Engineer: The target is a PRC-barrel domain-containing protein from an uncultured Solirubrobacteraceae bacterium: MSDFFMFNETIGKRVEEKDDLEGYEVHARDGKVGTVMDVCDRPGESFIVVDTGRWLLSKKVVLPAGVLERVDHDADRIYVDRSRDEIKGAPAFDESFYRKPEYHEELKRHYTEA

The starting minibinder is: SKEKQAELNAAALKIVKKALAEVKKLGLPDNVDAQRKIFAGYAGEILDIAMKFYPEQYRGKERLKRQMYKNIIEDLVDILRDVLQ

Backbone model:
Amino acid sequence: MSDFFMFNETIGKRVEEKDDLEGYEVHARDGKVGTVMDVCDRPGESFIVVDTGRWLLSKKVVLPAGVLERVDHDADRIYVDRSRDEIKGAPAFDESFYRKPEYHEELKRHYTEA
Amino acid sequence: SKEKQAELNAAALKIVKKALAEVKKLGLPDNVDAQRKIFAGYAGEILDIAMKFYPEQYRGKERLKRQMYKNIIEDLVDILRDVLQ
């Protein structure tokens, strides 16, 4: 439940200290998938918003904090042990809906059942 | 809003088309460095548009601005490659 939306210890510490992951590249198992646009850091409700689009911010997805594996600060990269297709196929981002519990349950279902 | 995003996309697309047309007219299909140089000016225009539509997204976030600028250039290179096959 809340663990899926919590940064792991290493990443969580960097978010607290830097308070800034915007602009980091997000790399899936099989290559770059997008750029971090926003970070929400609240216990049990943490996630990042990633722009995966080619047409200038036309497609965003939400990555629950628990999906993030590690951060390389020197390269400004976040690594996720998921495929690009899985991340890009996540339930669609909507600016008025992405913080709602129903959407977060849909995200959890996507990443735990697929 | 969805209307704001659609307006941004439409404005950006006009610049994208101009950038691709210029590189194609100049005949630079194999010279990626030259393509990037031409695209750099257009990428700046596109980022300026995005920042006007979403000023709070970019305010004070220099890493994000630099990364988005780079992303736009690479997107233009990739689009050109896809078009030229």

Where do they meet?

Analyst: Mainly along the binder's third helix and the loop before it. These face the target's acidic Asp20 and Glu22, the strand bearing Thr35 and Met37, and a loop carrying Trp55 and Leu56. Every structure and outcome here is computed, and none is measured. Mutations are always in the binder, and each mutant is compared with the reference, the best design so far.

Engineer: Does the mutant with Ile46Tyr, Leu64Thr, Asp75Ser and Ile79Met improve binding?

Analyst: No, a large regression is predicted. Binder Leu64 rests against target Glu22, Gly23 and Met37; the shorter threonine hydrogen-bonds to Gly23's backbone but loses Glu22. Tyr46 trades contact with target Leu56 for a bond to Trp55's backbone, while Ser75 and Met79 touch Trp55. The new bonds may not repay the lost packing.

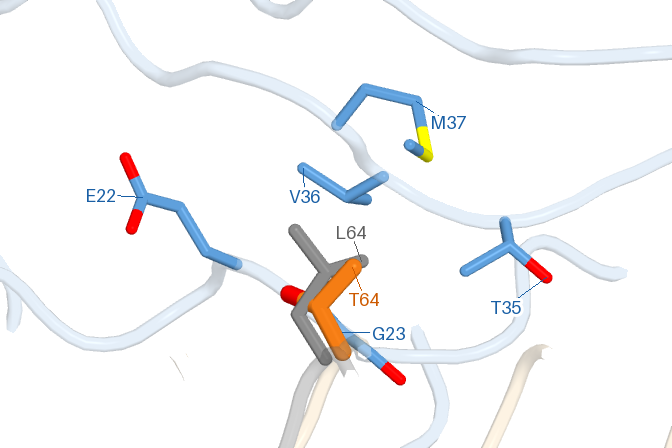
Leu64Thr near target Glu22, Gly23 and Met37, with the old side chain gray, the new one orange and target residues blue. Throughout, dashed lines are the polar contacts of just the one model drawn; only those that persist from model to model count as bonds in the text.

Engineer: Should I expect Ala12Leu, Gln57Met, Leu64Gln and Ile79Trp to boost binding?

Analyst: No, expect a steep decline. No reliable complex emerges, so the new contacts are unknown. Methionine cannot reproduce Gln57's side-chain hydrogen bonding, directed at target Met37's backbone, and glutamine makes position 64 polar beside that same residue. Either could matter.

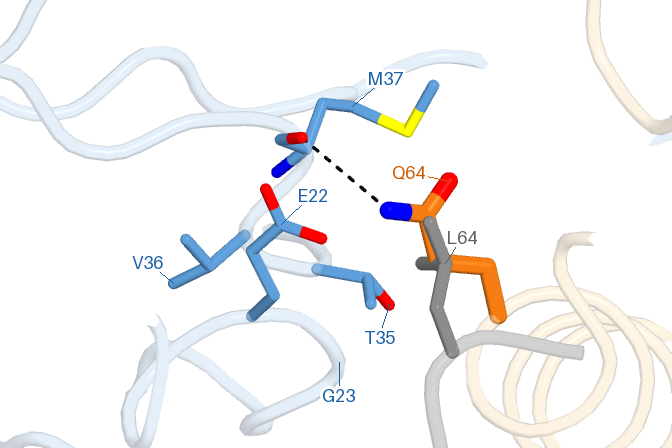
Leu64Gln near target Glu22, Gly23 and Met37.

Engineer: How does Ala50Tyr with Asn71Ser rank?

Analyst: Below the reference in predicted binding. Asn71, in helix 3, hydrogen-bonds to target Lys32 and Thr35, and serine seems too short to keep those bonds. Tyr50, in helix 2, only grazes target Leu56 in return.

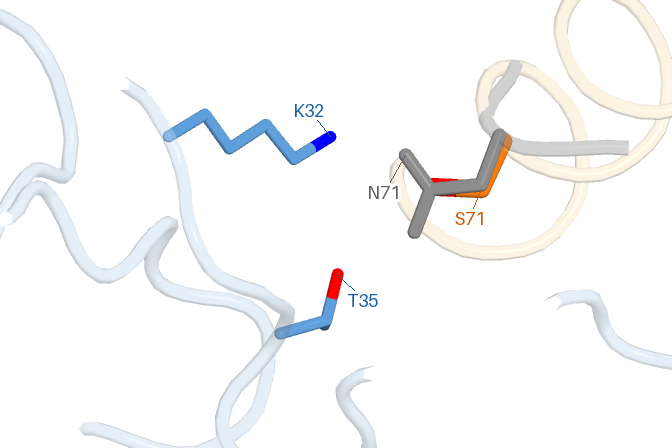
Asn71Ser beside target Lys32 and Thr35.

Engineer: Are Gln5Glu, Ile46Val, Tyr58Thr and Lys61Arg an improvement?

Analyst: No, the prediction is far worse, with no dependable binding mode. Ile46 touches target Leu56, and Lys61, in the loop, forms a salt bridge with target Glu22. Valine stays hydrophobic and arginine stays positive, so the cause is unclear.

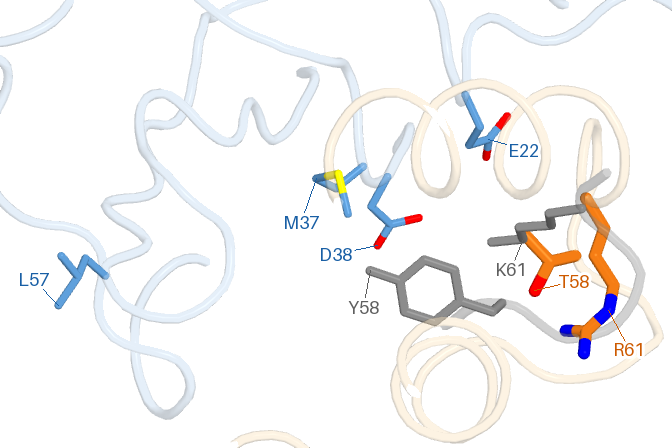
Lys61Arg and Tyr58Thr near target Glu22 and Met37.

Engineer: Would Tyr58Ile, Arg63Asn, Asn71Gln and Asp78Tyr boost binding?

Analyst: No, expect a sharp drop, and the binder's placement becomes uncertain. Arg63, early in helix 3, pairs with target Asp76 and hydrogen-bonds to the backbone of Asp20 and Glu22. Asparagine has neither its charge nor its reach, a plausible cause among several.

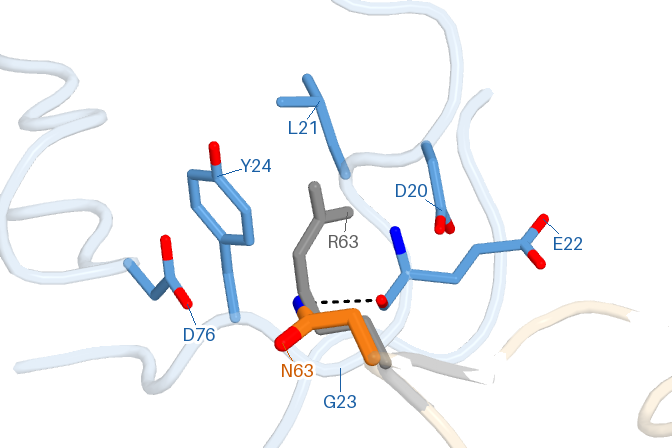
Arg63Asn among target Asp20, Glu22, Tyr24 and Asp76.

Engineer: Where do Asn9Leu and Phe39Tyr rank?

Analyst: Above the reference in predicted binding, so both carry forward. In helix 1, Asn9 brushes target Leu56, whereas leucine brushes Trp55 and Leu57. A nonpolar side chain may suit that greasy loop, but these light contacts explain little. Tyr39 stays off the target, and binder Ile72 loses its contact with Leu56.

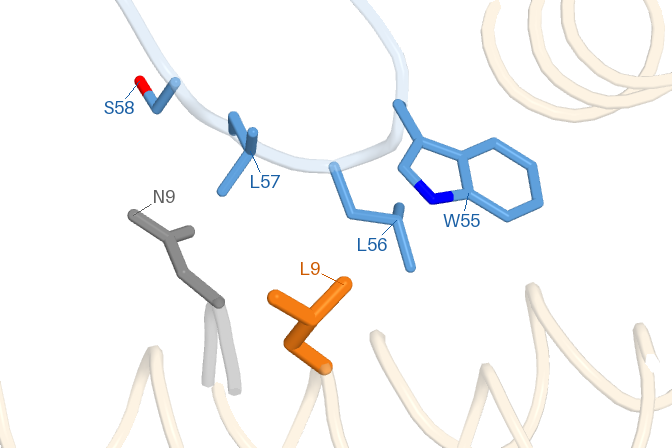
Asn9Leu beside target Trp55, Leu56 and Leu57.

Engineer: Do Leu8Phe, Pro29Glu, Tyr69His and Asp82Glu improve binding?

Analyst: Yes, an improvement is predicted, and this becomes the reference. The contacts don't show why. Phe8 touches target Leu56 less than leucine does, and the other three make no lasting target contact, though binder Ile79 now reaches Leu56.

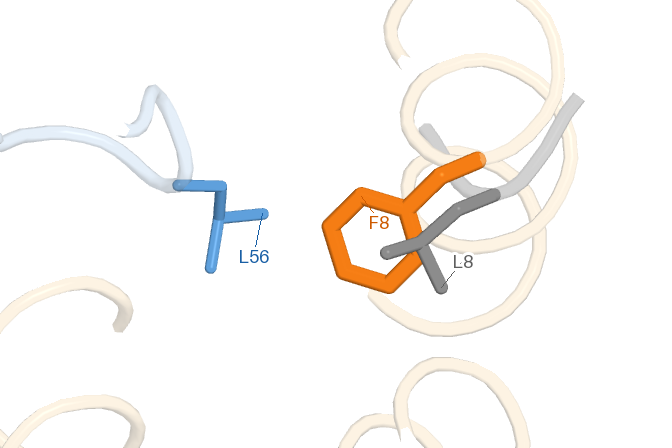
Leu8Phe beside target Leu56.

Engineer: Should I expect a boost from Gln5Glu, Phe8Met, Lys61Tyr and Met68Ser?

Analyst: No, expect a large decline, without a trustworthy complex. Tyrosine cannot replace Lys61's salt bridge to target Glu22, and serine removes nonpolar bulk near target Met37. Both are suspects.

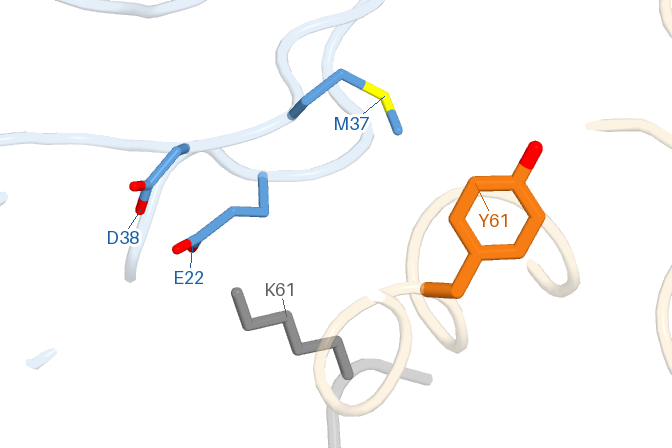
Lys61Tyr near target Glu22, Met37 and Asp38, with the mutant laid onto the earlier design's pose.

Engineer: How do Ala12Leu, Ile46Thr, Tyr58Lys and Arg63Leu rank?

Analyst: Far below the reference, and the prediction settles on no clear arrangement. The other three positions only skim the target, but Arg63 now pairs with target Asp19 as well as Asp76. Leucine offers that acidic patch neither charge nor side-chain hydrogen bonds, which probably contributes.

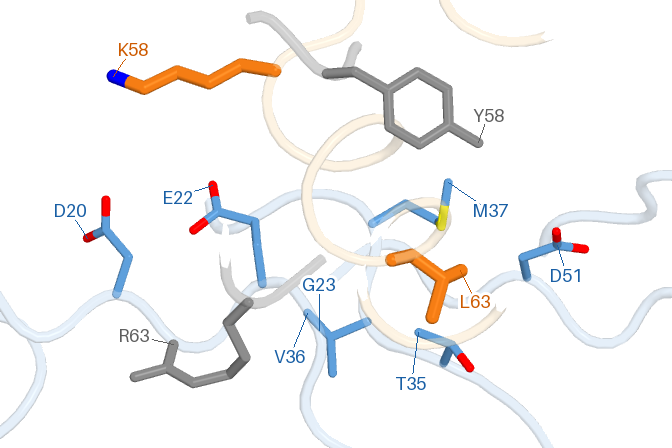
Arg63Leu and Tyr58Lys near target Asp20, Glu22 and Met37, with the mutant laid onto the earlier design's pose.

Engineer: Is the mutant with Phe53Leu, Tyr54Phe, Met68Ile and Val83Ile an improvement?

Analyst: Yes, predicted binding improves, and all four are kept. Met68, in helix 3, only skims target Thr35, Met37 and Asp51, while isoleucine nestles against Met37. That hydrophobic fit may help, despite binder Ile79 losing target Leu56. The other three make no regular target contact but could act through the fold.

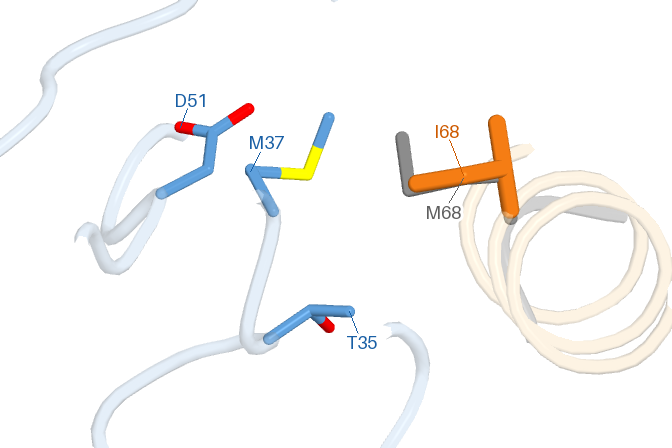
Met68Ile beside target Thr35, Met37 and Asp51.

Engineer: Would Lys61His, Ile68Val, Asp75Glu and Glu82Met boost binding?

Analyst: No, expect a steep decline. His61 still touches target Glu22 but loses the salt bridge, and the smaller Val68 misses Met37. In this reference, Asp75 hydrogen-bonds to the backbone of target Trp55 and Leu56; the longer glutamate keeps only the Trp55 bond. Met82 shifts from Trp55 to Arg54. These losses may add up.

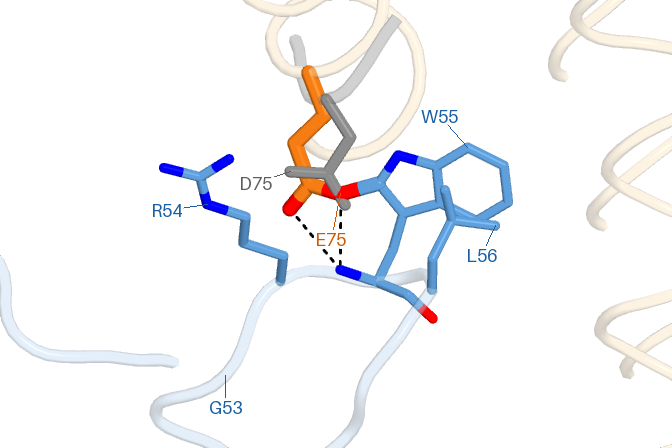
Asp75Glu beside target Arg54, Trp55 and Leu56.

Engineer: Where do Arg59Glu, Lys61Asn, Arg63Lys and Asp75Gln rank?

Analyst: Far below the reference in the prediction. Arg63 now bridges to target Asp19, Asp20 and Asp76, and lysine retains only Asp76. Asn61 reduces the salt bridge with target Glu22 to a hydrogen bond, and Gln75 holds Leu56 but releases Trp55. Glu59 makes no contact, though it adds negative charge to a loop facing an acidic surface.

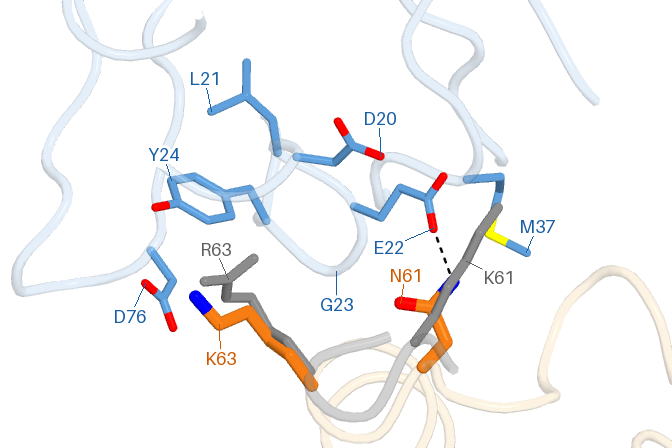
Arg63Lys and Lys61Asn near target Asp20, Glu22 and Asp76.

Engineer: Do Lys61Gly, Arg63Gln, Asn71Ser and Ile72Phe improve binding?

Analyst: No, a large regression is predicted, with no convincing docked structure. Both positive charges facing the target's acidic patch disappear, Asn71 is shortened, and a bulkier ring replaces Ile72 against target Leu56. The blame cannot be divided.

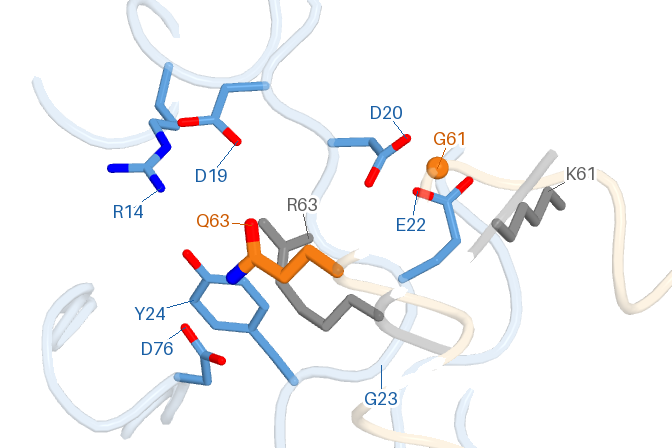
Arg63Gln and Lys61Gly near target Asp19, Asp20, Glu22 and Asp76, with the mutant laid onto the earlier design's pose.

Engineer: Should I expect Lys4Leu, Phe8Leu, Gln67Lys and Asp75Gln to boost binding?

Analyst: No, expect a decline. Gln67 lies against target Gly23 and Thr35. Lysine gains a salt bridge with Glu25 but leaves Thr35 and approaches the positive Lys32, which loses its bond to binder Asn71. Repulsion may offset the new pairing. Gln75 again lets go of target Trp55, and neither leucine engages the target.

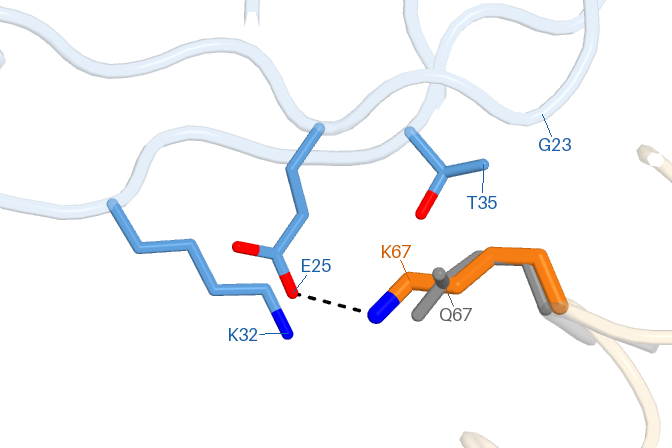
Gln67Lys among target Gly23, Glu25, Lys32 and Thr35.

Engineer: How does Leu9Asn with Asn71Asp rank?

Analyst: Far below the reference in predicted binding. Asp71 forms a salt bridge with target Lys32 and still bonds to Thr35, which looks favorable. However, Leu9 by now sits against target Leu56 and Leu57, and asparagine merely grazes Leu56. The lost packing may be responsible, or the cost of burying a charge near target Glu25.

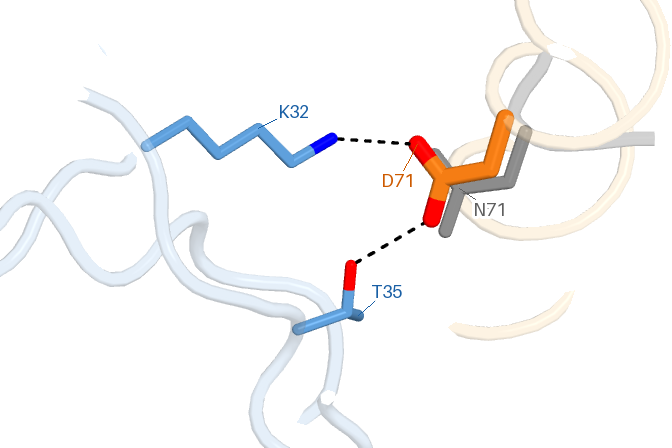
Asn71Asp beside target Lys32 and Thr35.

Engineer: Are Gln57Lys and Arg63Lys an improvement?

Analyst: No, a large regression is predicted. Gln57 hydrogen-bonds to target Lys60 and Met37's backbone; lysine loses both and sets its charge beside Lys60. Lys63 again keeps target Asp76 but gives up Asp19 and Asp20. Arginine's broad guanidinium group can engage several partners at once, so charge alone seems insufficient.

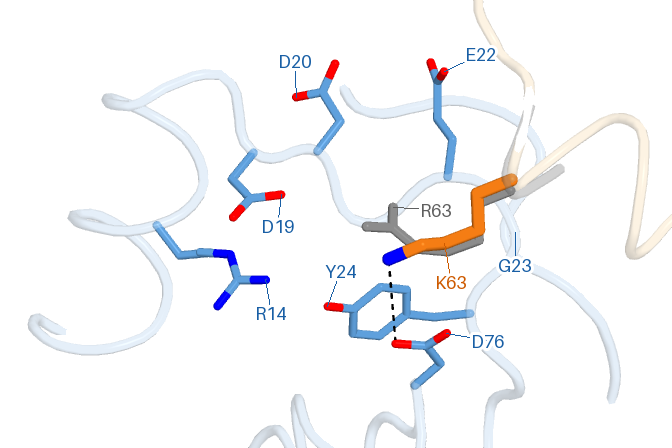
Arg63Lys near target Asp19, Asp20 and Asp76.

Engineer: Would Tyr58Trp, Gln67Glu, Asn71Thr and Ile79Tyr boost binding?

Analyst: No, expect a sharp decline, with the complex too uncertain to read. Glu67 would put negative charge near target Glu25, threonine may not span Asn71's bonds to Lys32 and Thr35, and tyrosine could crowd target Trp55.

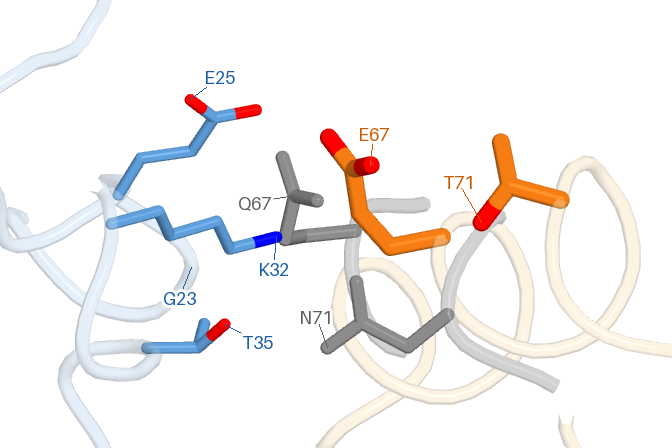
Gln67Glu and Asn71Thr near target Glu25, Lys32 and Thr35.

Engineer: Which design comes out best?

Analyst: The one combining Leu8Phe, Asn9Leu, Pro29Glu, Phe39Tyr, Phe53Leu, Tyr54Phe, Met68Ile, Tyr69His, Asp82Glu and Val83Ile. It is predicted to bind far better than the start, with a confidently modelled interface. Its sequence is: SKEKQAEFLAAALKIVKKALAEVKKLGLEDNVDAQRKIYAGYAGEILDIAMKLFPEQYRGKERLKRQIHKNIIEDLVDILREILQ

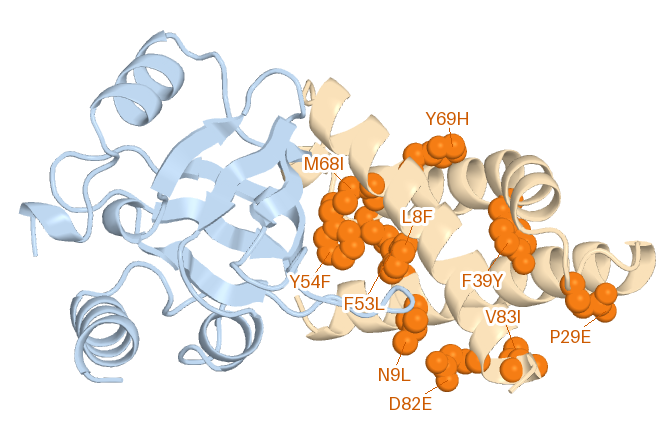
The final complex, with the target pale blue, the binder pale orange and side chains that differ from the start as orange spheres.

Engineer: What does this target want from a binder?

Analyst: Since mutations always come in groups, each preference is an inference. At the acidic patch, the predictions favor binder Arg63 against target Asp19, Asp20 and Asp76, despite the nearby target Arg14, and binder Lys61 against target Glu22.

Across the strands, they favor neutral amides: binder Gln57 bonding to target Met37 and Lys60, Gln67 resting on Gly23 and Thr35, and Asn71 bonding to Lys32 and Thr35. Target Met37 also suits hydrophobic neighbors, binder Leu64 and Ile68.

At the target's Trp55 to Leu57 loop, they favor aliphatic side chains at binder positions 9, 72 and 79, with the short Asp75 holding the loop's backbone and Glu82 lying against Trp55.

The predictions argue against replacing Arg63 or Lys61, even with another basic residue, against smaller or polar side chains at 9, 64 and 68, and against charging the amides at 57, 67 and 71. A new salt bridge or hydrogen bond is no assurance of better predicted binding when existing contacts are lost along with it.